The target is an archease domain-containing protein from Planctomycetota, and the sequence used may be one domain of it. Its site is a helical surface where methionine, leucine and phenylalanine side chains lie among histidines and glutamates.

Target sequence: MTPNVYRFEFERSVPIEEAEMSLHLALFAVEGLFGEARVRLDASYHVVEPCSAIVVDATTEVGAAVVRVFTSLLLHEFGGDGFSVRRAEPAPPAAVEGKAA

Starting nanobody: QVQLVESGGGLVQPGGSLRLSCVDSRSISGIYAHNWYRQAPGKERELVAALLLGVRAFYADSVKGRFTISRDNAKNTVYLQMRDLKPEDTAVYYCNLRIFFSSEPNPWGQGTQVTVSS

Predicted structure:
């Protein structure tokens, strides 16, 4: 499976914690499609607070769905001017060692 | 016009507990997040906790394990149970709603002061 990673970068008007909250709403919505167990196993993300960025692993179909739902929520809540998104190099998994940020 | 009323703030010693309440005086459809924010003097307002779709909690890292958000649907009330309070938690706490498919600004309460000091 080829790595597929999306990087979301947020303007100053969008605090990173609010963006992460919207990501959790996206994760919960995707649970409705794939089930809680699949989302816990197949979805991952990483918050890059110094850069005001969130990196989402879209390599799995679950992760791809998370990216699509998250993008839709961000557009609704903050508008297209509040963030940018691009495909990026794979980031370390968010669950590595379970460390806080 | 939506009115949110926060209560339950006060002065407490480090390690203590408080339970904040936020009452919505109107029934609103389309709410997808019930939020608690806080603003310390000289700092920007920050998200503390959220209840997503009435069932899924999200917490800022600084309060995970210490704060619990919950809702009483019958009373249109959202709670923030704060335990193991620290001086860094001193702030005015505000509740806020995010409403889907609304053209009106998201409503905010007037805030309740929490002071953690020995």
């Amino acid at each position: 499976m080829t790595p597929n990673v999306y990087r979301f970068e947020f303007e100053r008007s969008v605090p990173i914690e609010e963006a992460e909250m919207s990501l959790h709403l996206a994760l919960f919505a995707v649970e409705g499609l794939f089930g809680e167990a699949r989302v816990r196993l197949d979805a991952s993300y990483h918050v890059v607070e110094p850069c005001s960025a969130i990196v989402v692993d879209a390599t799995t179909e679950v992760g791809a769905a998370v990216v699509r739902v998250f993008t839709s929520l961000l557009l609704h809540e903050f508008g297209g001017d509040g963030f940018s998104v691009r495909r990026a190099e794979p980031a370390p998994p968010a669950a590595v060692e379970g460390k806080a940020a | 016009q939506v009115q949110l009323v926060e209560s339950g703030g006060g002065l407490v010693q480090p390690g203590g507990s408080l339970r904040l309440s936020c009452v919505d005086s109107r029934s609103i459809s389309g709410i997808y997040a019930h939020n608690w924010y806080r603003q310390a003097p000289g700092k920007e307002r920050e998200l503390v906790a959220a209840l997503l779709l009435g069932v899924r909690a999200f917490y800022a890292d600084s309060v995970k394990g210490r704060f619990t958000i919950s809702r009483d649907n019958a009373k249109n009330t959202v709670y923030l149970q704060m335990r193991d309070l620290k001086p860094e938690d001193t702030a005015v706490y505000y509740c806020n709603l995010r409403i889907f498919f609304s053209s009106e600004p998201n409503p905010w309460g007037q805030g309740t002061q929490v002071t953690v000091s020995s």

The structures and binding effects described here, however reasonable they look, are computed and have not been measured. Residues are numbered sequentially along each chain, without an antibody numbering scheme.

At the start, the nanobody's CDR2 loop covers a largely hydrophobic strip of the target: Met21, His24, Leu25 and Phe28. Binder Arg56 pairs with target Glu31, and binder Arg98 with target Glu18 and Glu77. Every mutation is in the nanobody, and each mutant is built on and compared with the current lead, initially this design.

The first mutant, p.Glu104Arg, reverses a CDR3 charge that has no steady contact with the target. It comes out behind in the prediction, with no reliable bound arrangement. The contacts do not explain why.

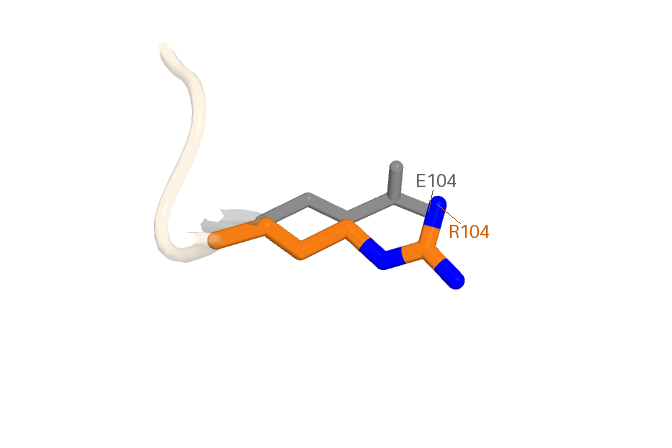
The p.Glu104Arg mutant is overlaid on the earlier pose, old side chain gray and new orange, with no target residue (blue in other close-ups) near enough to draw. The close-ups each come from a single predicted structure, whose polar contacts are dashed; some don't hold up in repeat predictions, and the text doesn't count them.

In p.Leu52Ile + p.Phe58Val + p.Phe100Thr, CDR2 Leu52 starts against target Met21, His24 and Leu25, CDR2 Phe58 against Glu20, Met21 and His24, and CDR3 Phe100 just grazes His76. The calculation disfavors the mutant and cannot place it confidently. Shrinking two aromatic side chains may remove too much packing surface, though no single mutation can be blamed.

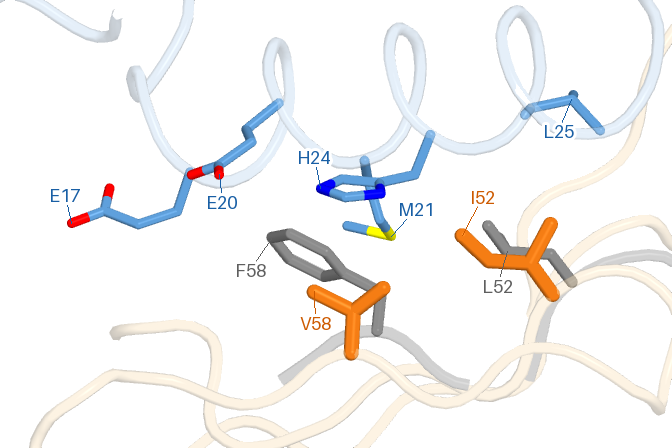
Mutations p.Leu52Ile + p.Phe58Val appear with target Glu17, Glu20, Met21, His24 and Leu25.

Next, p.Val55Leu + p.Arg98Leu + p.Phe100Leu alters the CDR2 valine on target Phe28, the phenylalanine near His76, and the CDR3 arginine that bridges Glu18 and Glu77 while resting on Met21. The set is predicted to be harmful. No dependable pose emerges, but leucine at 98 would plausibly leave those glutamates short of a polar partner.

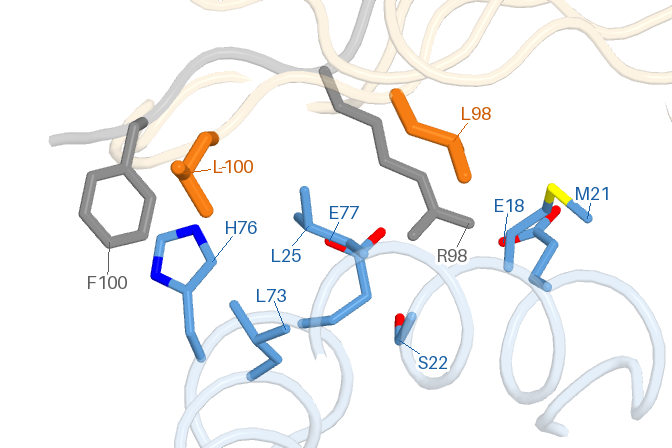
The p.Arg98Leu + p.Phe100Leu sites are shown with target residues including Glu18, Met21, His76 and Glu77.

On its own, p.Arg98Tyr replaces that arginine and its salt bridges to target Glu18 and Glu77. It comes out far ahead in the prediction and becomes the current lead. Tyr98 packs against Glu18 and Met21 and hydrogen-bonds to Glu77, suggesting that a ring with a polar tip suits this mixed surface. The whole pose also shifts, which may contribute: binder Ile31 gains target Leu25, Tyr37 gains Glu17 and Leu52 gains Phe28, while binder Tyr32 leaves Leu25 and Glu77.

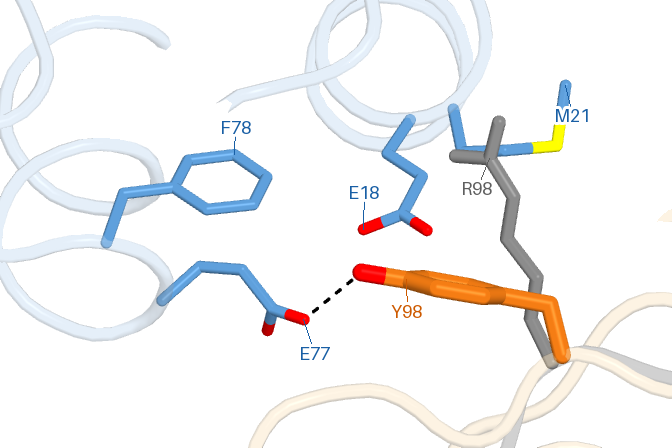
For p.Arg98Tyr, the old binder is laid onto the new pose beside target Glu18, Met21, Glu77 and Phe78.

Mutant p.Ser29Phe + p.Leu52Ile + p.Phe58Ile changes a CDR1 serine with no lasting contact, plus Leu52, now on target Leu25 and Phe28, and Phe58, now on His24 and Leu27. It is favored by the calculation and carried forward. Ile52 covers target Met21, His24 and Leu25, Ile58 covers Glu20, Met21 and His24, and Phe29 finds no steady partner. Binder Arg56 adds packing and a hydrogen bond to His24, and framework Leu47 reaches Glu17. The compact, branched isoleucines may seat CDR2 better on the helix, although the mutations' effects are not separated.

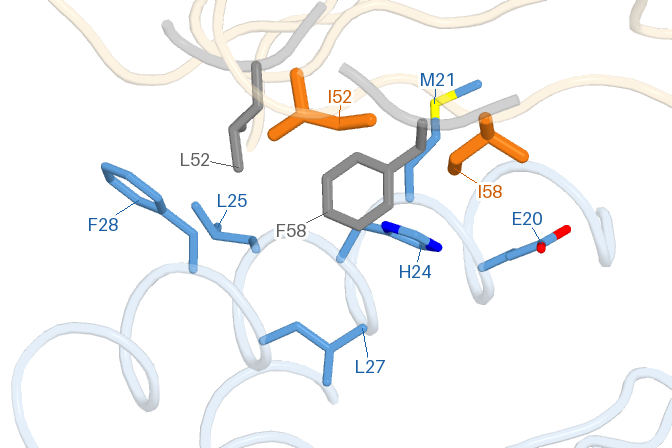
Target Glu20, Met21, His24, Leu25, Leu27 and Phe28 surround p.Leu52Ile + p.Phe58Ile.

With p.Leu53Phe, a CDR2 leucine touching target Leu25 and Phe28 becomes aromatic. This is predicted to be harmless but no gain, so the current lead stays. Phe53 keeps only Phe28, and binder Tyr37 loses its packing on Glu17. Apparently the ring fits without adding anything useful.

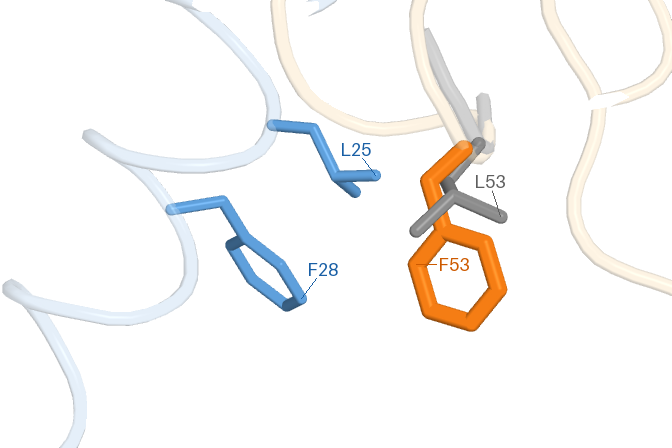
Mutation p.Leu53Phe is drawn beside target Leu25 and Phe28.

In p.Ile58Phe + p.Tyr98Arg + p.Phe101Leu, the outgoing Ile58 contacts target Glu20, Met21 and His24, and Tyr98 contacts Glu18, Met21 and Glu77. Phe101, in CDR3, lies against target Leu25, Leu73, His76 and Glu77. The mutant falls behind in the prediction. Phe58 keeps the same partners, and Arg98 bonds to Ser22, Glu77 and the Glu18 backbone. Leu101 retains a backbone hydrogen bond to Glu77 but loses both target leucines, a plausible source of the cost.

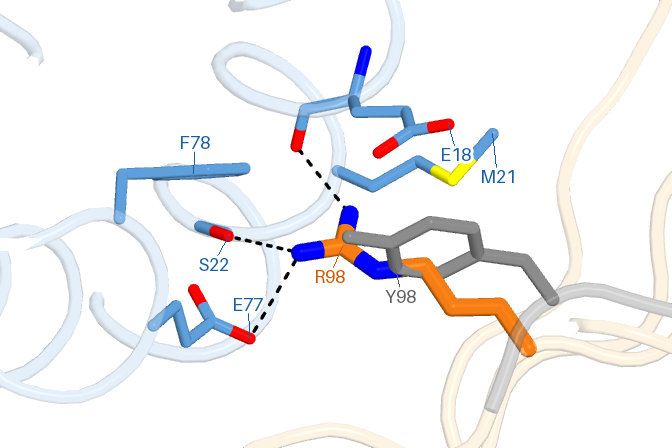
The p.Tyr98Arg part of this mutant appears with target Glu18, Met21, Ser22, Glu77 and Phe78.

Mutation p.Arg56Pro replaces a CDR2 arginine that lies along target His24, Leu27 and Phe28, hydrogen-bonds to His24 and forms a salt bridge with Glu31. It is predicted to be very harmful, leaving no trustworthy pose. Proline has neither arginine's reach nor its charge, and may also distort the loop.

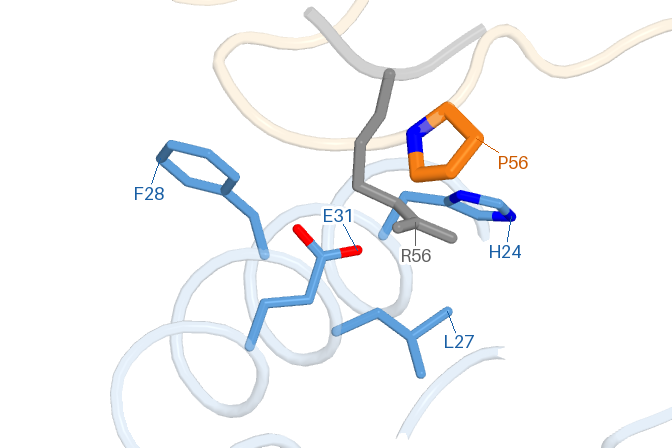
The p.Arg56Pro mutant is superimposed on the earlier pose with target His24, Leu27, Phe28 and Glu31.

With p.Phe101Asn, the ring against target Leu25, Leu73, His76 and Glu77 gives way to a small amide. The calculation strongly disfavors it and settles on no convincing complex. Asparagine could still offer the backbone hydrogen bond, so lost hydrophobic packing is the likelier cause.

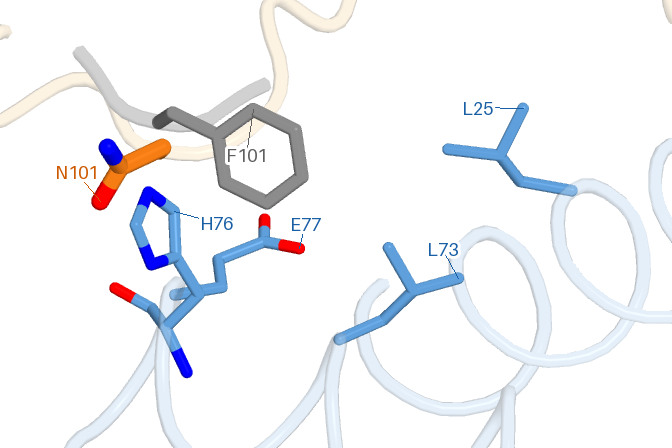
Target Leu25, Leu73, His76 and Glu77 frame p.Phe101Asn.

Mutant p.Ala33Asp + p.Ala50Ile + p.Ile58Val changes residues around target Met21: CDR1 Ala33 brushes it, CDR2 Ala50 packs against it, and Ile58 touches it along with Glu20 and His24. It comes out far behind in the prediction, with its placement uncertain. A charge beside methionine, crowding at 50 or reduced packing at 58 could each contribute.

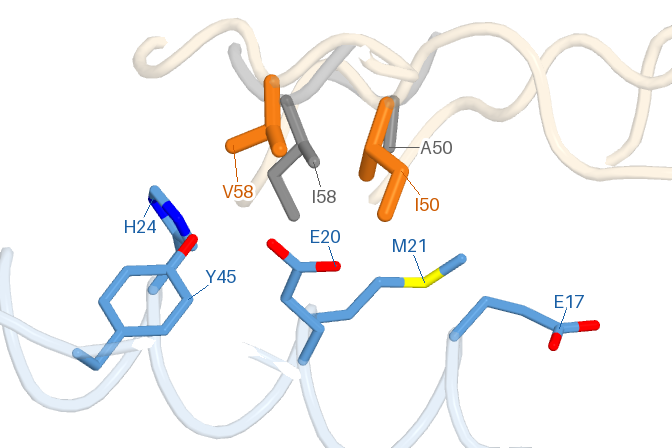
Overlaid on the earlier pose, p.Ala50Ile + p.Ile58Val appear with target Glu17, Glu20, Met21, His24 and Tyr45.

Next, p.Ile52Asn + p.Ile58Phe + p.Tyr98Lys replaces both isoleucines over target Met21 and His24, and the tyrosine bonded to Glu77. The combination is predicted to be harmful. Lys98 forms salt bridges with Glu18 and Glu77, and Phe58 keeps its position's partners, but Asn52 trades packing for a hydrogen bond to the Met21 backbone. The new polar contacts probably fail to repay the lost hydrophobic cover.

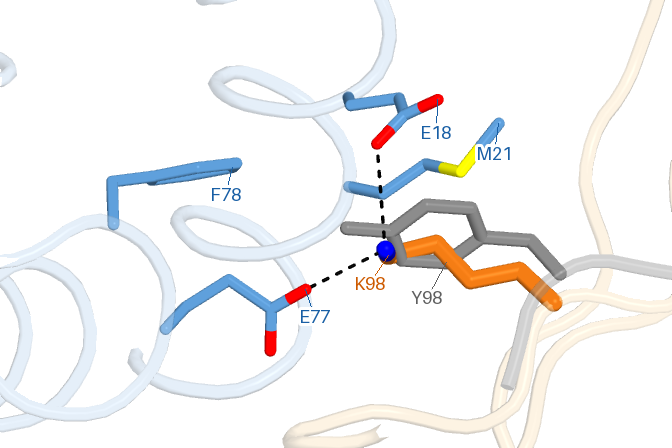
Mutation p.Tyr98Lys is shown with target Glu18, Met21, Glu77 and Phe78.

Mutant p.Ile52Leu + p.Ile58Phe + p.Tyr98Arg returns those same positions, all touching target Met21, to their starting residues. It is strongly disfavored by the calculation. Binder positions 50, 52 and 58 all lose Met21, and Arg56 stops packing against His24 and Leu27, suggesting a less well seated CDR2. Only Phe29 distinguishes this mutant from the start, so it seems unable to sustain the gains alone.

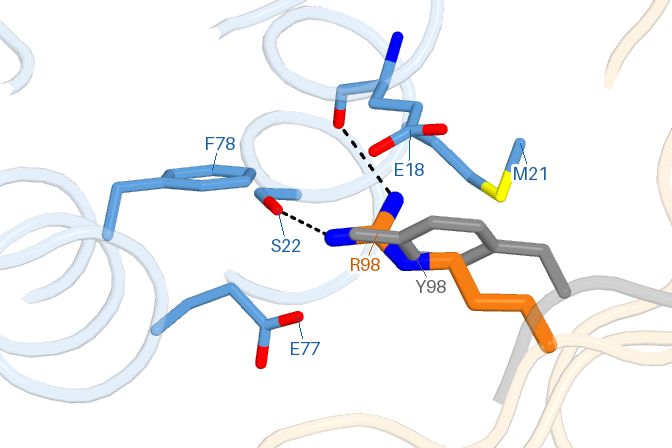
Here p.Tyr98Arg is drawn among target Glu18, Met21, Ser22, Glu77 and Phe78.

In p.Ala33Ile + p.Ile52Leu + p.Ala57Ser, the alanines only skim target Met21 and His24, respectively, while Ile52 covers both and Leu25. The mutant comes out behind in the prediction. Ile33 gains Met21 and binder Arg56 adds a salt bridge to Glu36, but Leu52 moves to Leu25 and Phe28. Binder Asn35 also loses Met21, and Tyr37 and Leu47 lose their packing on Glu17. The new contacts may come at the expense of better ones.

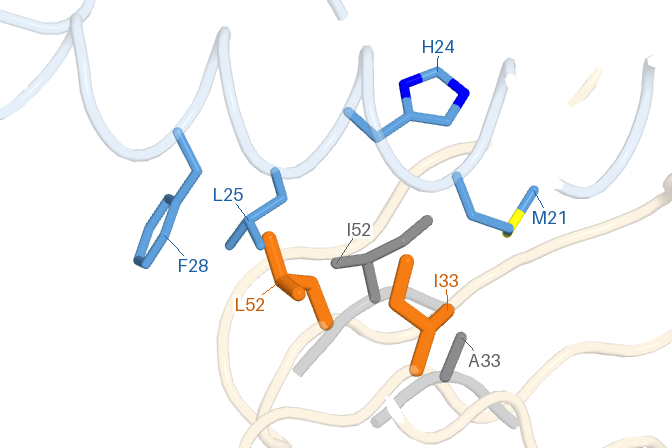
Mutations p.Ala33Ile + p.Ile52Leu appear beside target Met21, His24, Leu25 and Phe28.

Mutant p.Leu53His + p.Ile58His + p.Tyr98Arg changes the leucine on target Leu25 and Phe28, the isoleucine on Glu20, Met21 and His24, and the tyrosine at Glu77. It is predicted to be very harmful. Arg98 bridges to Glu77, and His58 hydrogen-bonds to Glu20 and His24 but loses Met21, while His53 loses Leu25. Polar rings seem poor covers for this hydrophobic strip.

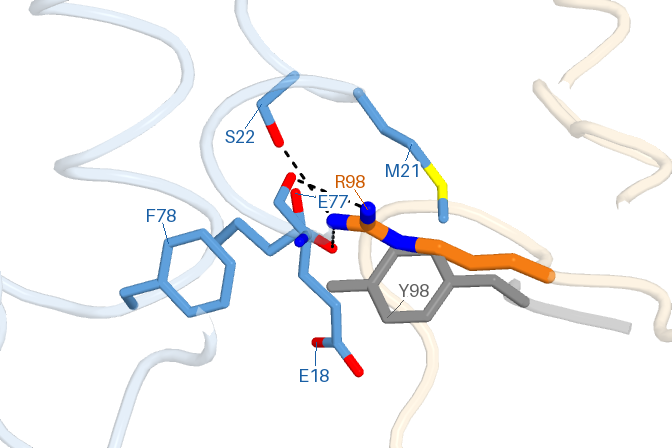
Target Glu18, Met21, Ser22, Glu77 and Phe78 accompany this mutant's p.Tyr98Arg.

Taken alone, p.Tyr98Arg exchanges the ring lying on target Glu18, Met21 and Glu77 for the original arginine. It comes out about level in the prediction, and the current lead keeps tyrosine. Arg98 hydrogen-bonds to Ser22 and the Glu18 backbone and forms a salt bridge with Glu77, apparently a fair exchange. Tyrosine's large earlier advantage thus seems to depend on the surrounding sequence. Likewise, the losses in combinations containing p.Tyr98Arg probably involve the accompanying mutations.

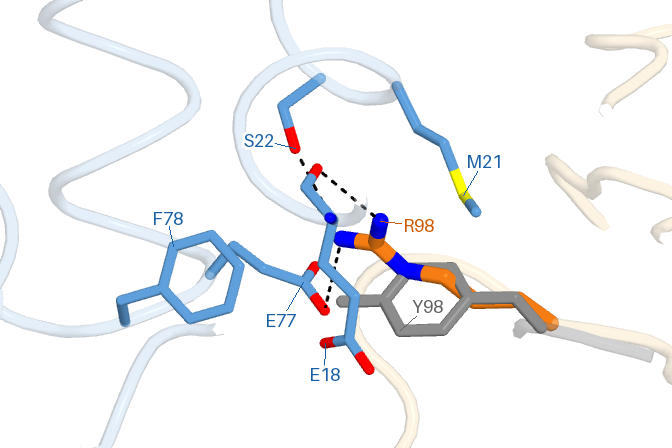
The single mutation p.Tyr98Arg is shown with target Glu18, Met21, Ser22, Glu77 and Phe78.

Mutation p.Ala57Thr enlarges a CDR2 residue that scarcely reaches target His24. It is predicted to be helpful, and the mutant becomes the current lead. Thr57 still only grazes His24, and binder Ile52 loses Leu25, so the contacts do not explain the gain. A branched side chain might steady the local backbone.

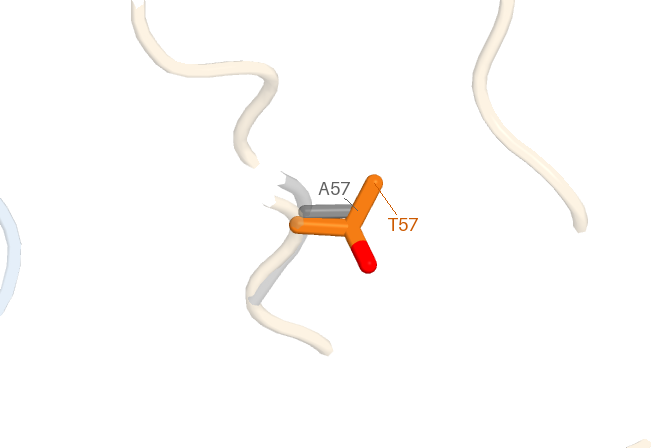
Mutation p.Ala57Thr is shown with no target residue close enough to draw.

With p.Arg56Glu, the residue spanning target His24, Leu27, Phe28 and Glu31 reverses its charge. The mutant lands far behind in the prediction, without a credible pose. Repulsion from Glu31 is a likely factor, and the proline result also suggests that arginine's own contacts matter.

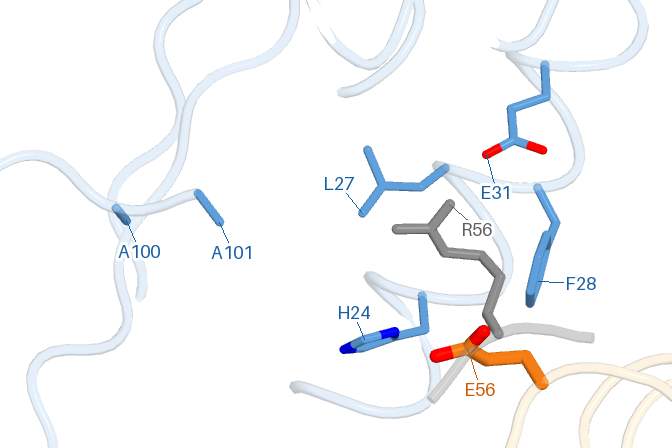
The view of p.Arg56Glu includes target His24, Leu27, Phe28 and Glu31.

In p.Leu53Asp + p.Arg56His + p.Tyr98Glu, the outgoing residues respectively cover target Leu25 and Phe28, pair with Glu31, and bond to Glu77. The calculation strongly disfavors the set and yields no reliable contacts. Carboxylates facing a hydrophobic patch and target glutamates are probably costly, and the shorter, mostly neutral histidine is unlikely to preserve the salt bridge.

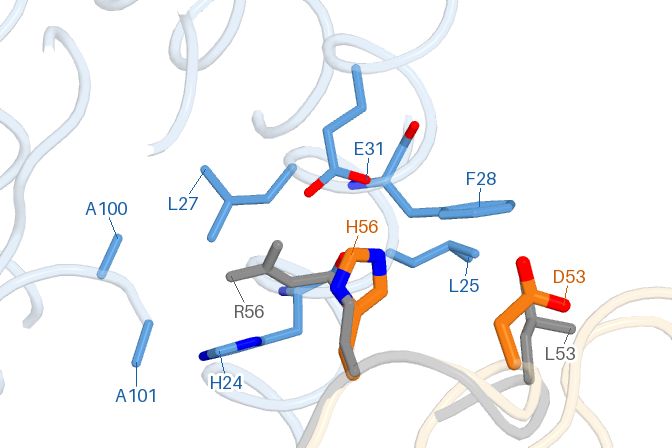
Laid onto the earlier pose, p.Leu53Asp + p.Arg56His appear with target residues including His24, Leu25, Phe28 and Glu31.

Mutant p.Val55Ala + p.Ile58Phe + p.Tyr98Arg trims the valine on target Phe28 and replaces two residues touching Met21. It is predicted to be very harmful. Ala55 and Phe58 keep their positions' partners and Arg98 bridges to Glu77. Elsewhere, binder Ile52 swaps Met21 for Leu25, Leu53 loses Leu25, and Tyr37 loses its hydrogen bond to Glu17. Small disturbances across the interface may add up.

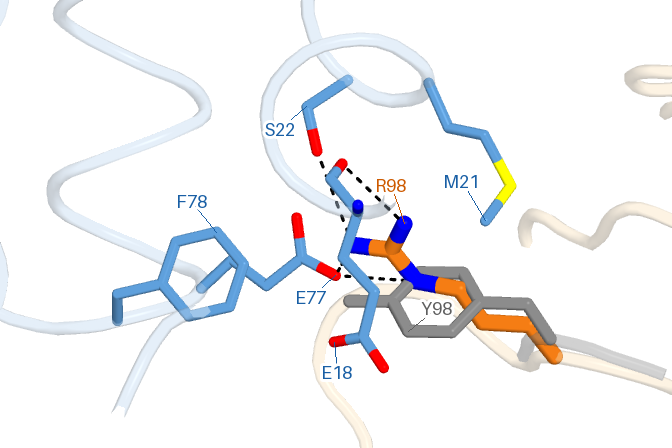
This mutant's p.Tyr98Arg is pictured with target Glu18, Met21, Ser22, Glu77 and Phe78.

The best design overall carries p.Ser29Phe + p.Leu52Ile + p.Ala57Thr + p.Phe58Ile + p.Arg98Tyr. It comes out far ahead of the start in the prediction, with a confidently modelled interface.

Final nanobody: QVQLVESGGGLVQPGGSLRLSCVDSRSIFGIYAHNWYRQAPGKERELVAALILGVRTIYADSVKGRFTISRDNAKNTVYLQMRDLKPEDTAVYYCNLYIFFSSEPNPWGQGTQVTVSS

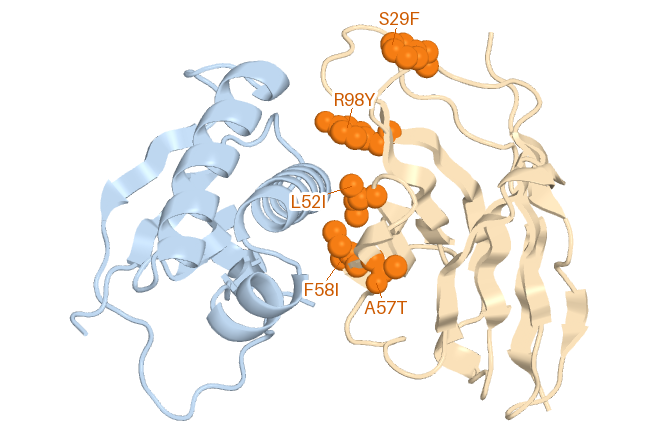
The final complex shows the target in pale blue and the binder in pale orange, with side chains that differ from the start as orange spheres.

Against this target, the predictions favor hydrophobic cover over Met21, Leu25 and Phe28, with polar partners for the flanking glutamates. The clearest single-mutation evidence supports binder Arg56, long and positive beside target His24 and Glu31, and binder Phe101, a large hydrophobic ring against target Leu25 and Leu73. In CDR2, isoleucines at 52 and 58 are favored, though neither is tested alone. Position 53 accepts leucine or phenylalanine, Val55 remains on target Phe28, and threonine beats alanine at 57 for unclear reasons. Binder position 98 suits a side chain that both packs and bonds to target Glu77: tyrosine, or arginine in the improved background.

The predictions argue against losing Arg56 or the ring at 101. Less directly, through combined mutations, they also argue against phenylalanine or valine at 58, acidic side chains facing the glutamates, and trading hydrophobic packing on the central strip for extra hydrogen bonds.